# A nanobody against a YerC/YecD family protein

How do you grip a surface built largely from small side chains and exposed backbone? That is the problem at this site on a YerC/YecD family TrpR-related protein from Lysobacter niastensis. Alanines and glycines offer little to hold, and the larger hydrophobic residues sit among charged neighbours. Our binder is a nanobody, and we follow it through a series of side-chain swaps. All structures here, and all changes in binding, come from computation rather than experiment.

Here is the target: MKRRAQEVDAAEDPMGSLAAAFAGLRSTAQIKAFLEDLCTPAELESMTDRWRVVPLLAEGVPYREIHERTAVSVTTIGRVARTLERGAGGYAAAMARHTKRSR

And here is the starting nanobody: QVQLQESGGGLVQPGGSLRLSCAASGTDSPINFGGWYRQAPGKERELVASILSNGRTYYAESVEGRFTISRDNVKNTLYLQMNSLKPEDTAMYYCRDIVRDSWGQGTQVTVSS

A model of the two together, with the target as the first chain:
Amino acid sequence: MKRRAQEVDAAEDPMGSLAAAFAGLRSTAQIKAFLEDLCTPAELESMTDRWRVVPLLAEGVPYREIHERTAVSVTTIGRVARTLERGAGGYAAAMARHTKRSR
Amino acid sequence: QVQLQESGGGLVQPGGSLRLSCAASGTDSPINFGGWYRQAPGKERELVASILSNGRTYYAESVEGRFTISRDNVKNTLYLQMNSLKPEDTAMYYCRDIVRDSWGQGTQVTVSS
């Protein structure tokens, strides 16, 4: 049986393997536990800072006000803004997620 | 406070087109991150398309190439142009201001012969 040329095993795609692990988790609690095991506290603070900034930028809040509200540096805010503009689209996907709400 | 009202749904034959509109009221601020979602009977509501304030757009794979999201900041209105419609596109379509997490009441799109 011949092997397909475009198949790549998980060992050759470590970022894909990590993403698949996240995709296999079913709850916020499981994902939080995985992040806590995976990351140092400093890494978690950095990631949560970036995430806090994302919806504020999407809302159009000026950088100075975002900094005042979050204490996140203007440098970090600018990096997040550039990622929203030119990045992979992950922030937009995360913001647009829908969970059913009774309202 | 923001109120969203969809319009433009209806009955259309396969291969046809519809343009949905979503007018925002109750605020002077534009929809900075807007989206269209759909829900077929018995199914989960799903994202169809979204647009950021800088014009960057995102589409569900099932509609890419056929649907186009756009907006008019003067009218504070979000649009979904739907071309090459298929029976599988039959659903209630909802507009959402994603940042404010505000939803319209929906407009029905039915694609059948």

Numbering runs sequentially along each chain, with no antibody scheme. At the outset, the binder's CDR1 meets target E59, A92 and M95, and its CDR2 lies along target L84, G87, G89 and A92. CDR3 touches target A58, E59 and M95 through R97, while the framework reaches target A96 and H98. Each step is compared with the running best, which for now is the starting design.

## R96D

With R96D, the binder is predicted to bind the target far less readily. Its R96, in CDR3, hydrogen-bonds to the backbone of target A96 and R97, where a helix gives way to a loop. Aspartate is short, negative and unable to donate those bonds, which may be why the variant has no reliable pose.

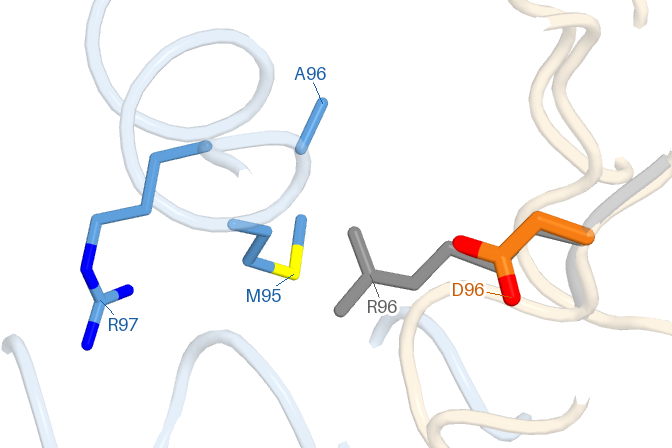
R96D laid onto the earlier pose near target M95, A96 and R97, with the old side chain gray, the new one orange and target residues blue. Each close-up shows one of several predicted models, with close polar atoms joined by dashes; only those that persist from model to model count as bonds in the text.

## R96S

The R96S variant's affinity probably sinks far below the running best. The same backbone bonds are at stake, and again no convincing complex emerges. Serine is neutral, so an unwelcome negative charge cannot be the whole story. The position seems to need arginine's reach, its positive charge, or both.

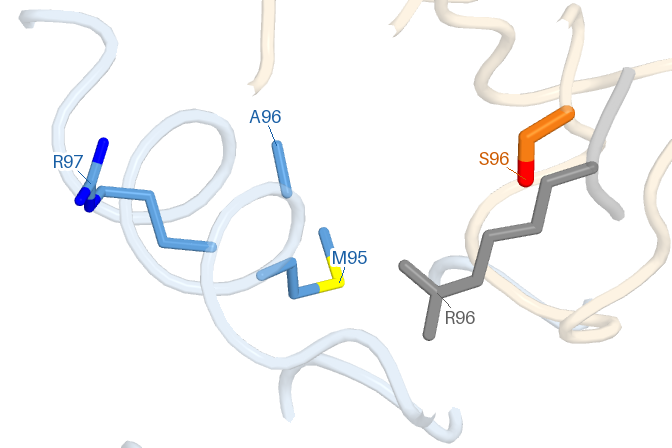
R96S beside target M95, A96 and R97.

## N32I

For N32I, the prediction is a large impairment. Binder N32, in CDR1, rests against target E59 and hydrogen-bonds to its backbone. With isoleucine there, the model cannot place the binder with confidence. A branched, greasy side chain is plausibly a poor neighbour for this polar spot.

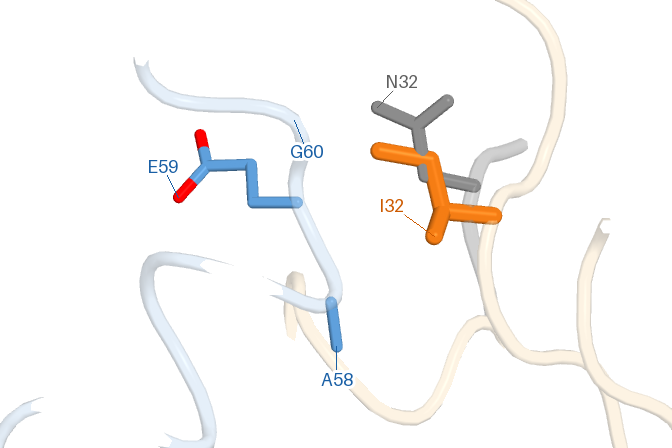
N32I near target A58, E59 and G60.

## D101Q

Swap in D101Q, and the binder is expected to bind much less readily. Its D101, in CDR3, has no steady contact with the target, yet the glutamine variant has no dependable pose. The contacts do not explain this, though the aspartate might help shape its own loop.

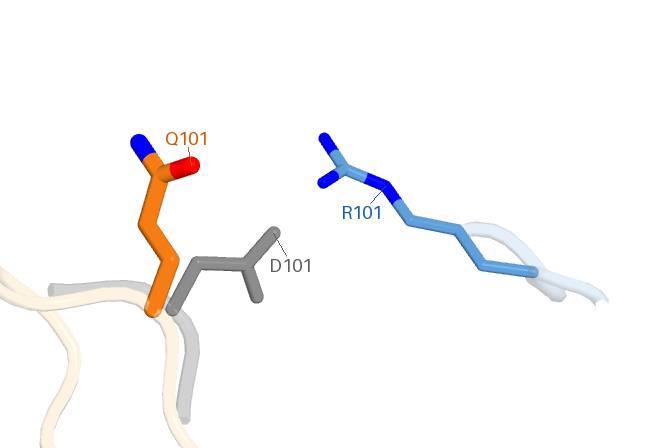
D101Q laid onto the earlier pose, with target R101 drawn.

## F33Y and I98L

With F33Y and I98L together, affinity probably falls well below the running best. Binder F33 in CDR1 sits against target A92 and M95, and binder I98 in CDR3 against target M95 and A96. One swap adds a hydroxyl and the other moves a branch point, and the pose becomes uncertain. This hydrophobic patch may demand a close fit, but we cannot say which swap is responsible.

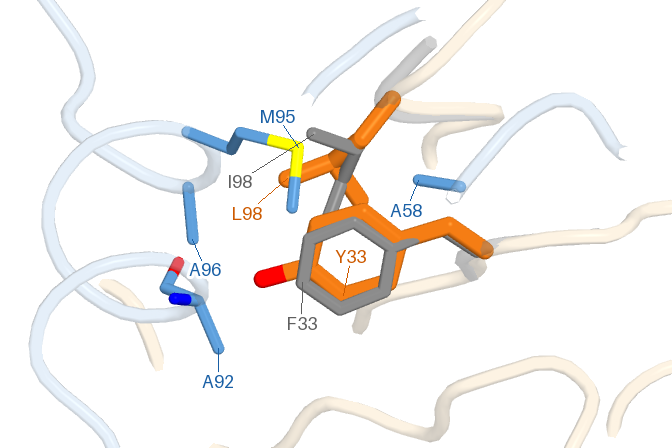
F33Y and I98L laid onto the earlier pose, near target A58, A92, M95 and A96.

## Y58F

Y58F is a probable improvement. Binder Y58, in CDR2, lies against target G89 and A92, and phenylalanine keeps both contacts. Such small residues let a flat ring come close. The hydroxyl has no evident partner on the target, so removing it may spare the cost of taking a polar group out of water. We carry Y58F forward.

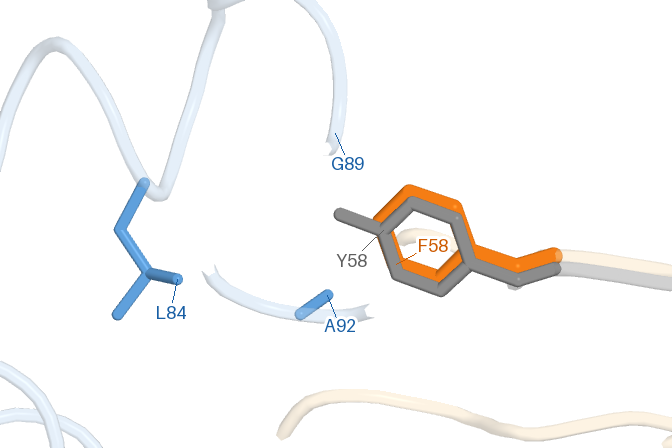
Y58F with target L84, G89 and A92.

## N54R

With N54R, the binder is predicted to bind more readily. Its N54, also in CDR2, only grazes target E85, whereas arginine settles against it. Greater length and a positive charge near a glutamate are likely reasons, although the model shows packing and no specific salt bridge. N54R joins the running best.

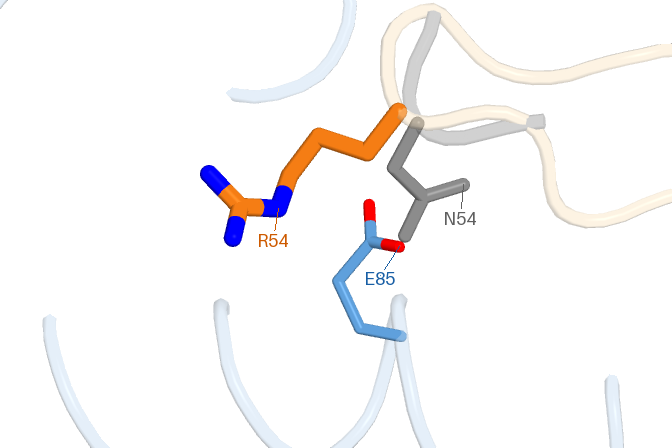
N54R beside target E85.

## S53R and V99M

The variant with S53R and V99M probably rises above the running best in affinity. In CDR2, binder S53 has no lasting contact, while arginine reaches target G60. In CDR3, binder V99 touches target A58 and E59, and methionine keeps both while adding target P55 and M95. Its long, flexible chain seems suited to bridging the two helices. Both swaps add contact, so we cannot divide the credit, and both go forward.

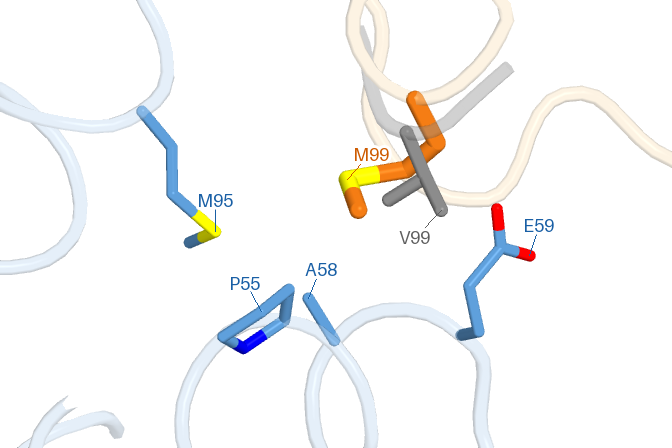
V99M among target P55, A58, E59 and M95.

## L52Y

L52Y is computed to be a severe setback. Binder L52, in CDR2, rests on target L84. Tyrosine keeps that contact and adds target A58 and E85, and binder R53 gains a hydrogen bond to the backbone of target L57. But binder N32 no longer packs against target E59. The larger ring may disturb its neighbours' fit, so touching more of the target need not help.

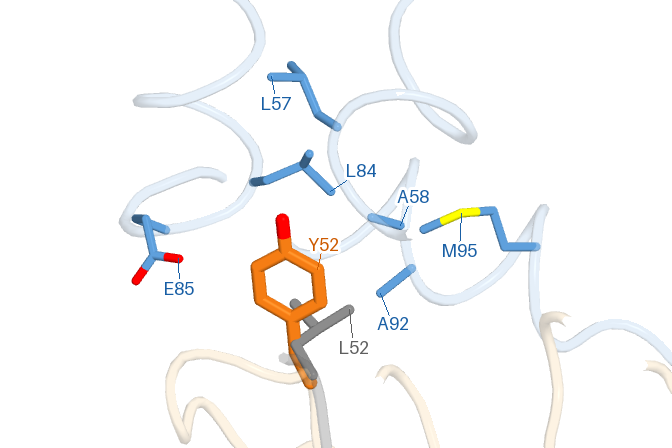
L52Y with target L57, A58, L84, E85, A92 and M95.

## F58L and I98W

Given F58L and I98W, the binder is expected to bind far less readily. The first swap removes the flat ring lying on target G89 and A92. The second puts a bulky indole where binder I98 touches target A96. No trustworthy pose results, and this step alone cannot separate the two effects.

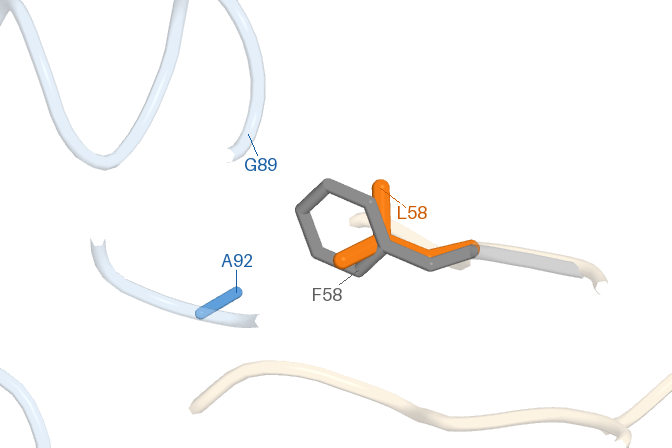
F58L laid onto the earlier pose, by target G89 and A92.

## F33I

The F33I variant's affinity probably drops far below the running best. Isoleucine keeps target M95 but trades target A92 for A58, and the whole pose shifts. Binder L52 comes off target L84, and binder M99 off target A58. The phenyl ring apparently helps seat the binder, a job that hydrophobicity alone does not do.

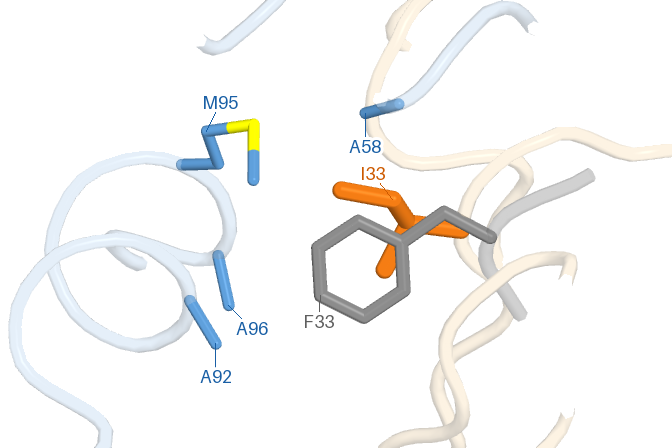
F33I among target A58, A92, M95 and A96.

## R96A and M99Y

For R96A with M99Y, we get a large predicted loss. Alanine gives up the binder's hydrogen bond from position 96 to the backbone of target A96. Tyrosine hydrogen-bonds to target E59 and stays against it, but loses methionine's contacts with target P55, A58 and M95. The pose moves, and framework W103 slides from target H98 to T99. The result fits the earlier swaps of binder R96, though M99Y may contribute too.

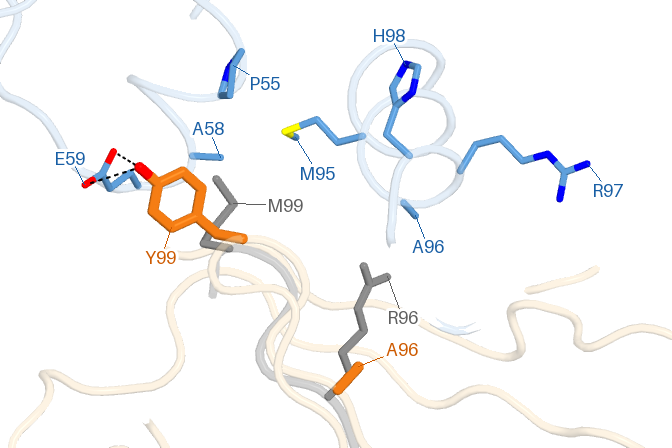
R96A and M99Y near target P55, A58, E59 and M95 through H98.

## R54H and M99H

With R54H and M99H, the binder is predicted to bind much less readily. Binder H54 still touches target E85, but histidine is usually uncharged and would attract it less. Binder H99 hydrogen-bonds to the backbone of target P55 and lies against P55 and E59, while losing target A58 and M95. Either change could be costly.

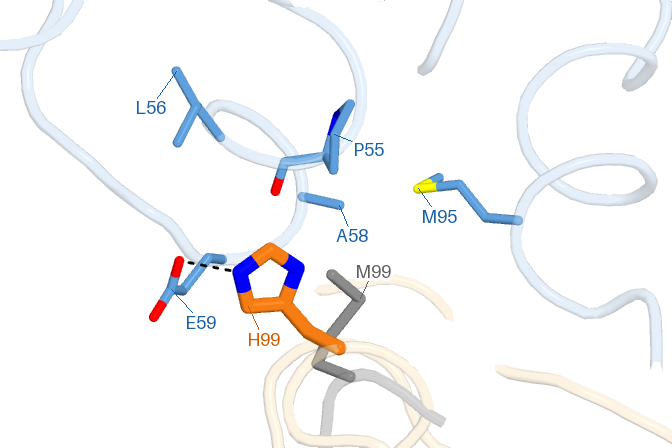
M99H with target P55, L56, A58, E59 and M95.

## M99H

On its own, M99H probably puts affinity below the running best. Histidine keeps target P55, A58 and E59 and hydrogen-bonds to the backbone of the last two, but misses target M95. Those bonds seem a poor exchange for methionine's hydrophobic span. The drop is smaller than for the pair, which suggests that R54H has a cost of its own.

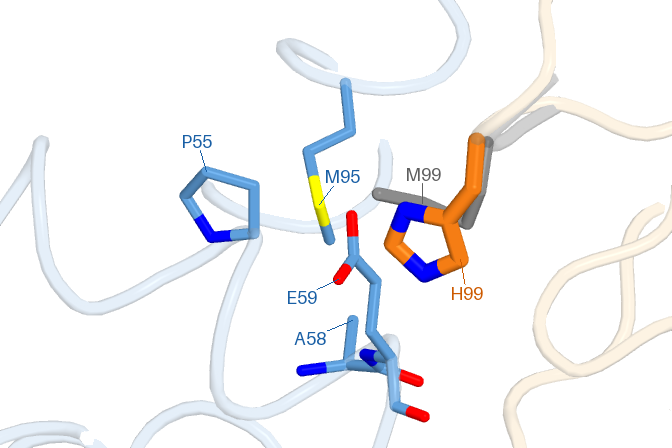
M99H beside target P55, A58, E59 and M95.

## N32E

N32E is a probable impairment, and a large one. In the running best, binder N32 hydrogen-bonds to both the backbone and the side chain of target E59. Glutamate stays in contact but makes neither bond, and it sets one negative charge beside another, so repulsion is a likely cause. Elsewhere, binder F33 picks up target A96, while binder R53 leaves target G60.

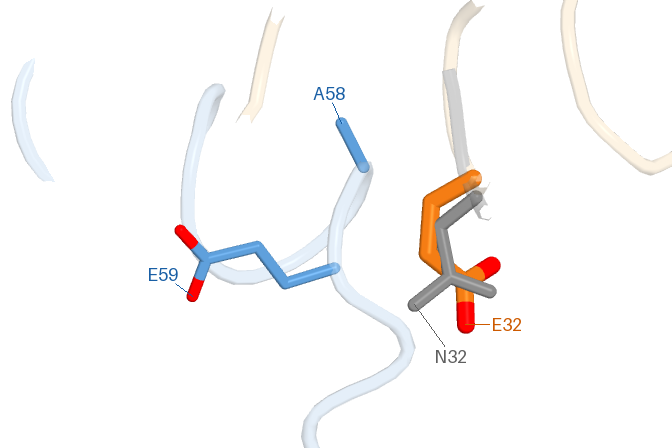
N32E near target A58 and E59.

## F33L

With F33L, the binder is expected to bind far less readily. Leucine holds target M95 but loses target A92. Binder N32 gains target A58, and binder R53 loses target G60. Both aliphatic replacements miss target A92, which suggests that the breadth of the ring matters.

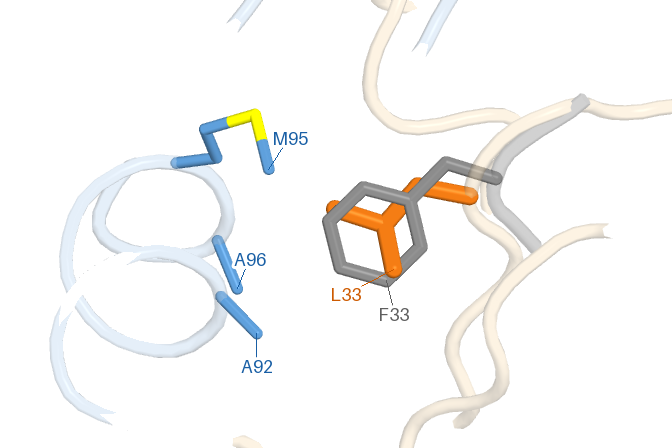
F33L with target A92, M95 and A96.

## I98W

The I98W variant's affinity probably sinks far below the running best. Binder I98 sits against target A96, and tryptophan leaves no credible pose, perhaps because there is no room for it. This swap alone is enough to account for the earlier loss with F58L, so the effect of that leucine remains unknown.

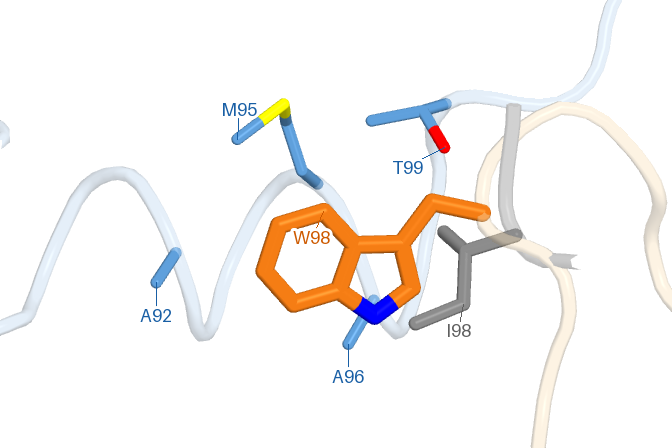
I98W near target A92, M95, A96 and T99.

## N32H

N32H is a probable wash. Histidine stays against target E59 without either of asparagine's hydrogen bonds, so those bonds appear dispensable. Set beside isoleucine and glutamate, this suggests that the position suits a polar side chain with no negative charge. The running best keeps N32.

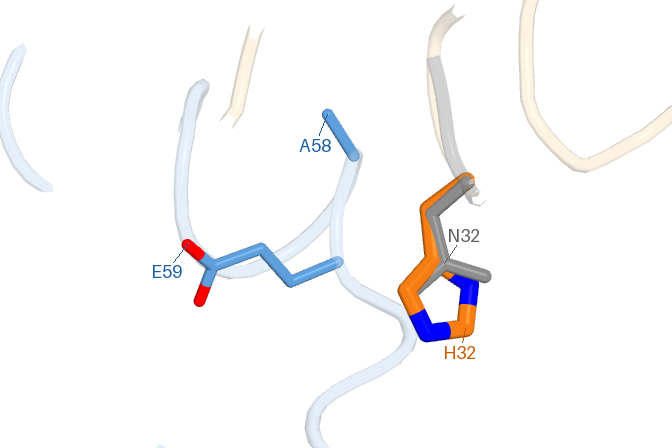
N32H beside target A58 and E59.

## What this target wants

The best design overall carries S53R, N54R, Y58F and V99M. It is predicted to bind far better than the start, with a confidently modelled interface.

Here is its sequence: QVQLQESGGGLVQPGGSLRLSCAASGTDSPINFGGWYRQAPGKERELVASILRRGRTFYAESVEGRFTISRDNVKNTLYLQMNSLKPEDTAMYYCRDIMRDSWGQGTQVTVSS

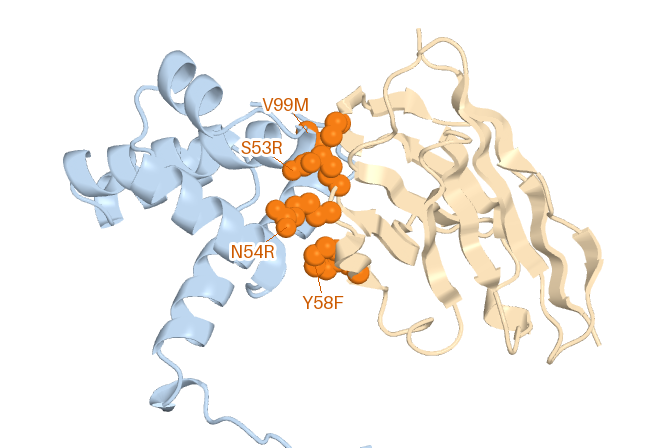
The final complex, with the target pale blue, the binder pale orange and the side chains changed from the start as orange spheres.

The predictions favor a closely fitted hydrophobic centre. That means phenylalanine at binder 33 against target A92 and M95, and another at binder 58 over target G89 and A92. Binder L52 and I98 supply compact side chains for target L84 and A96, while binder M99 spans from target P55 to M95.

Around that centre, they favor arginine at binder 96 for the backbone of target A96, arginine at binder 54 by target E85, and asparagine or histidine at binder 32 by target E59. Binder R53 reaches target G60, though its benefit is never isolated. Binder Y37 and R56 add backbone hydrogen bonds and W103 rests on target H98, all three untested.

The predictions argue against shortening binder R96, putting large aromatics at 52 or 98, making 33 aliphatic, or placing histidine at 99. They also disfavor an acidic or branched greasy residue at binder 32, and glutamine in place of binder D101, even though that aspartate has no steady hold on the target.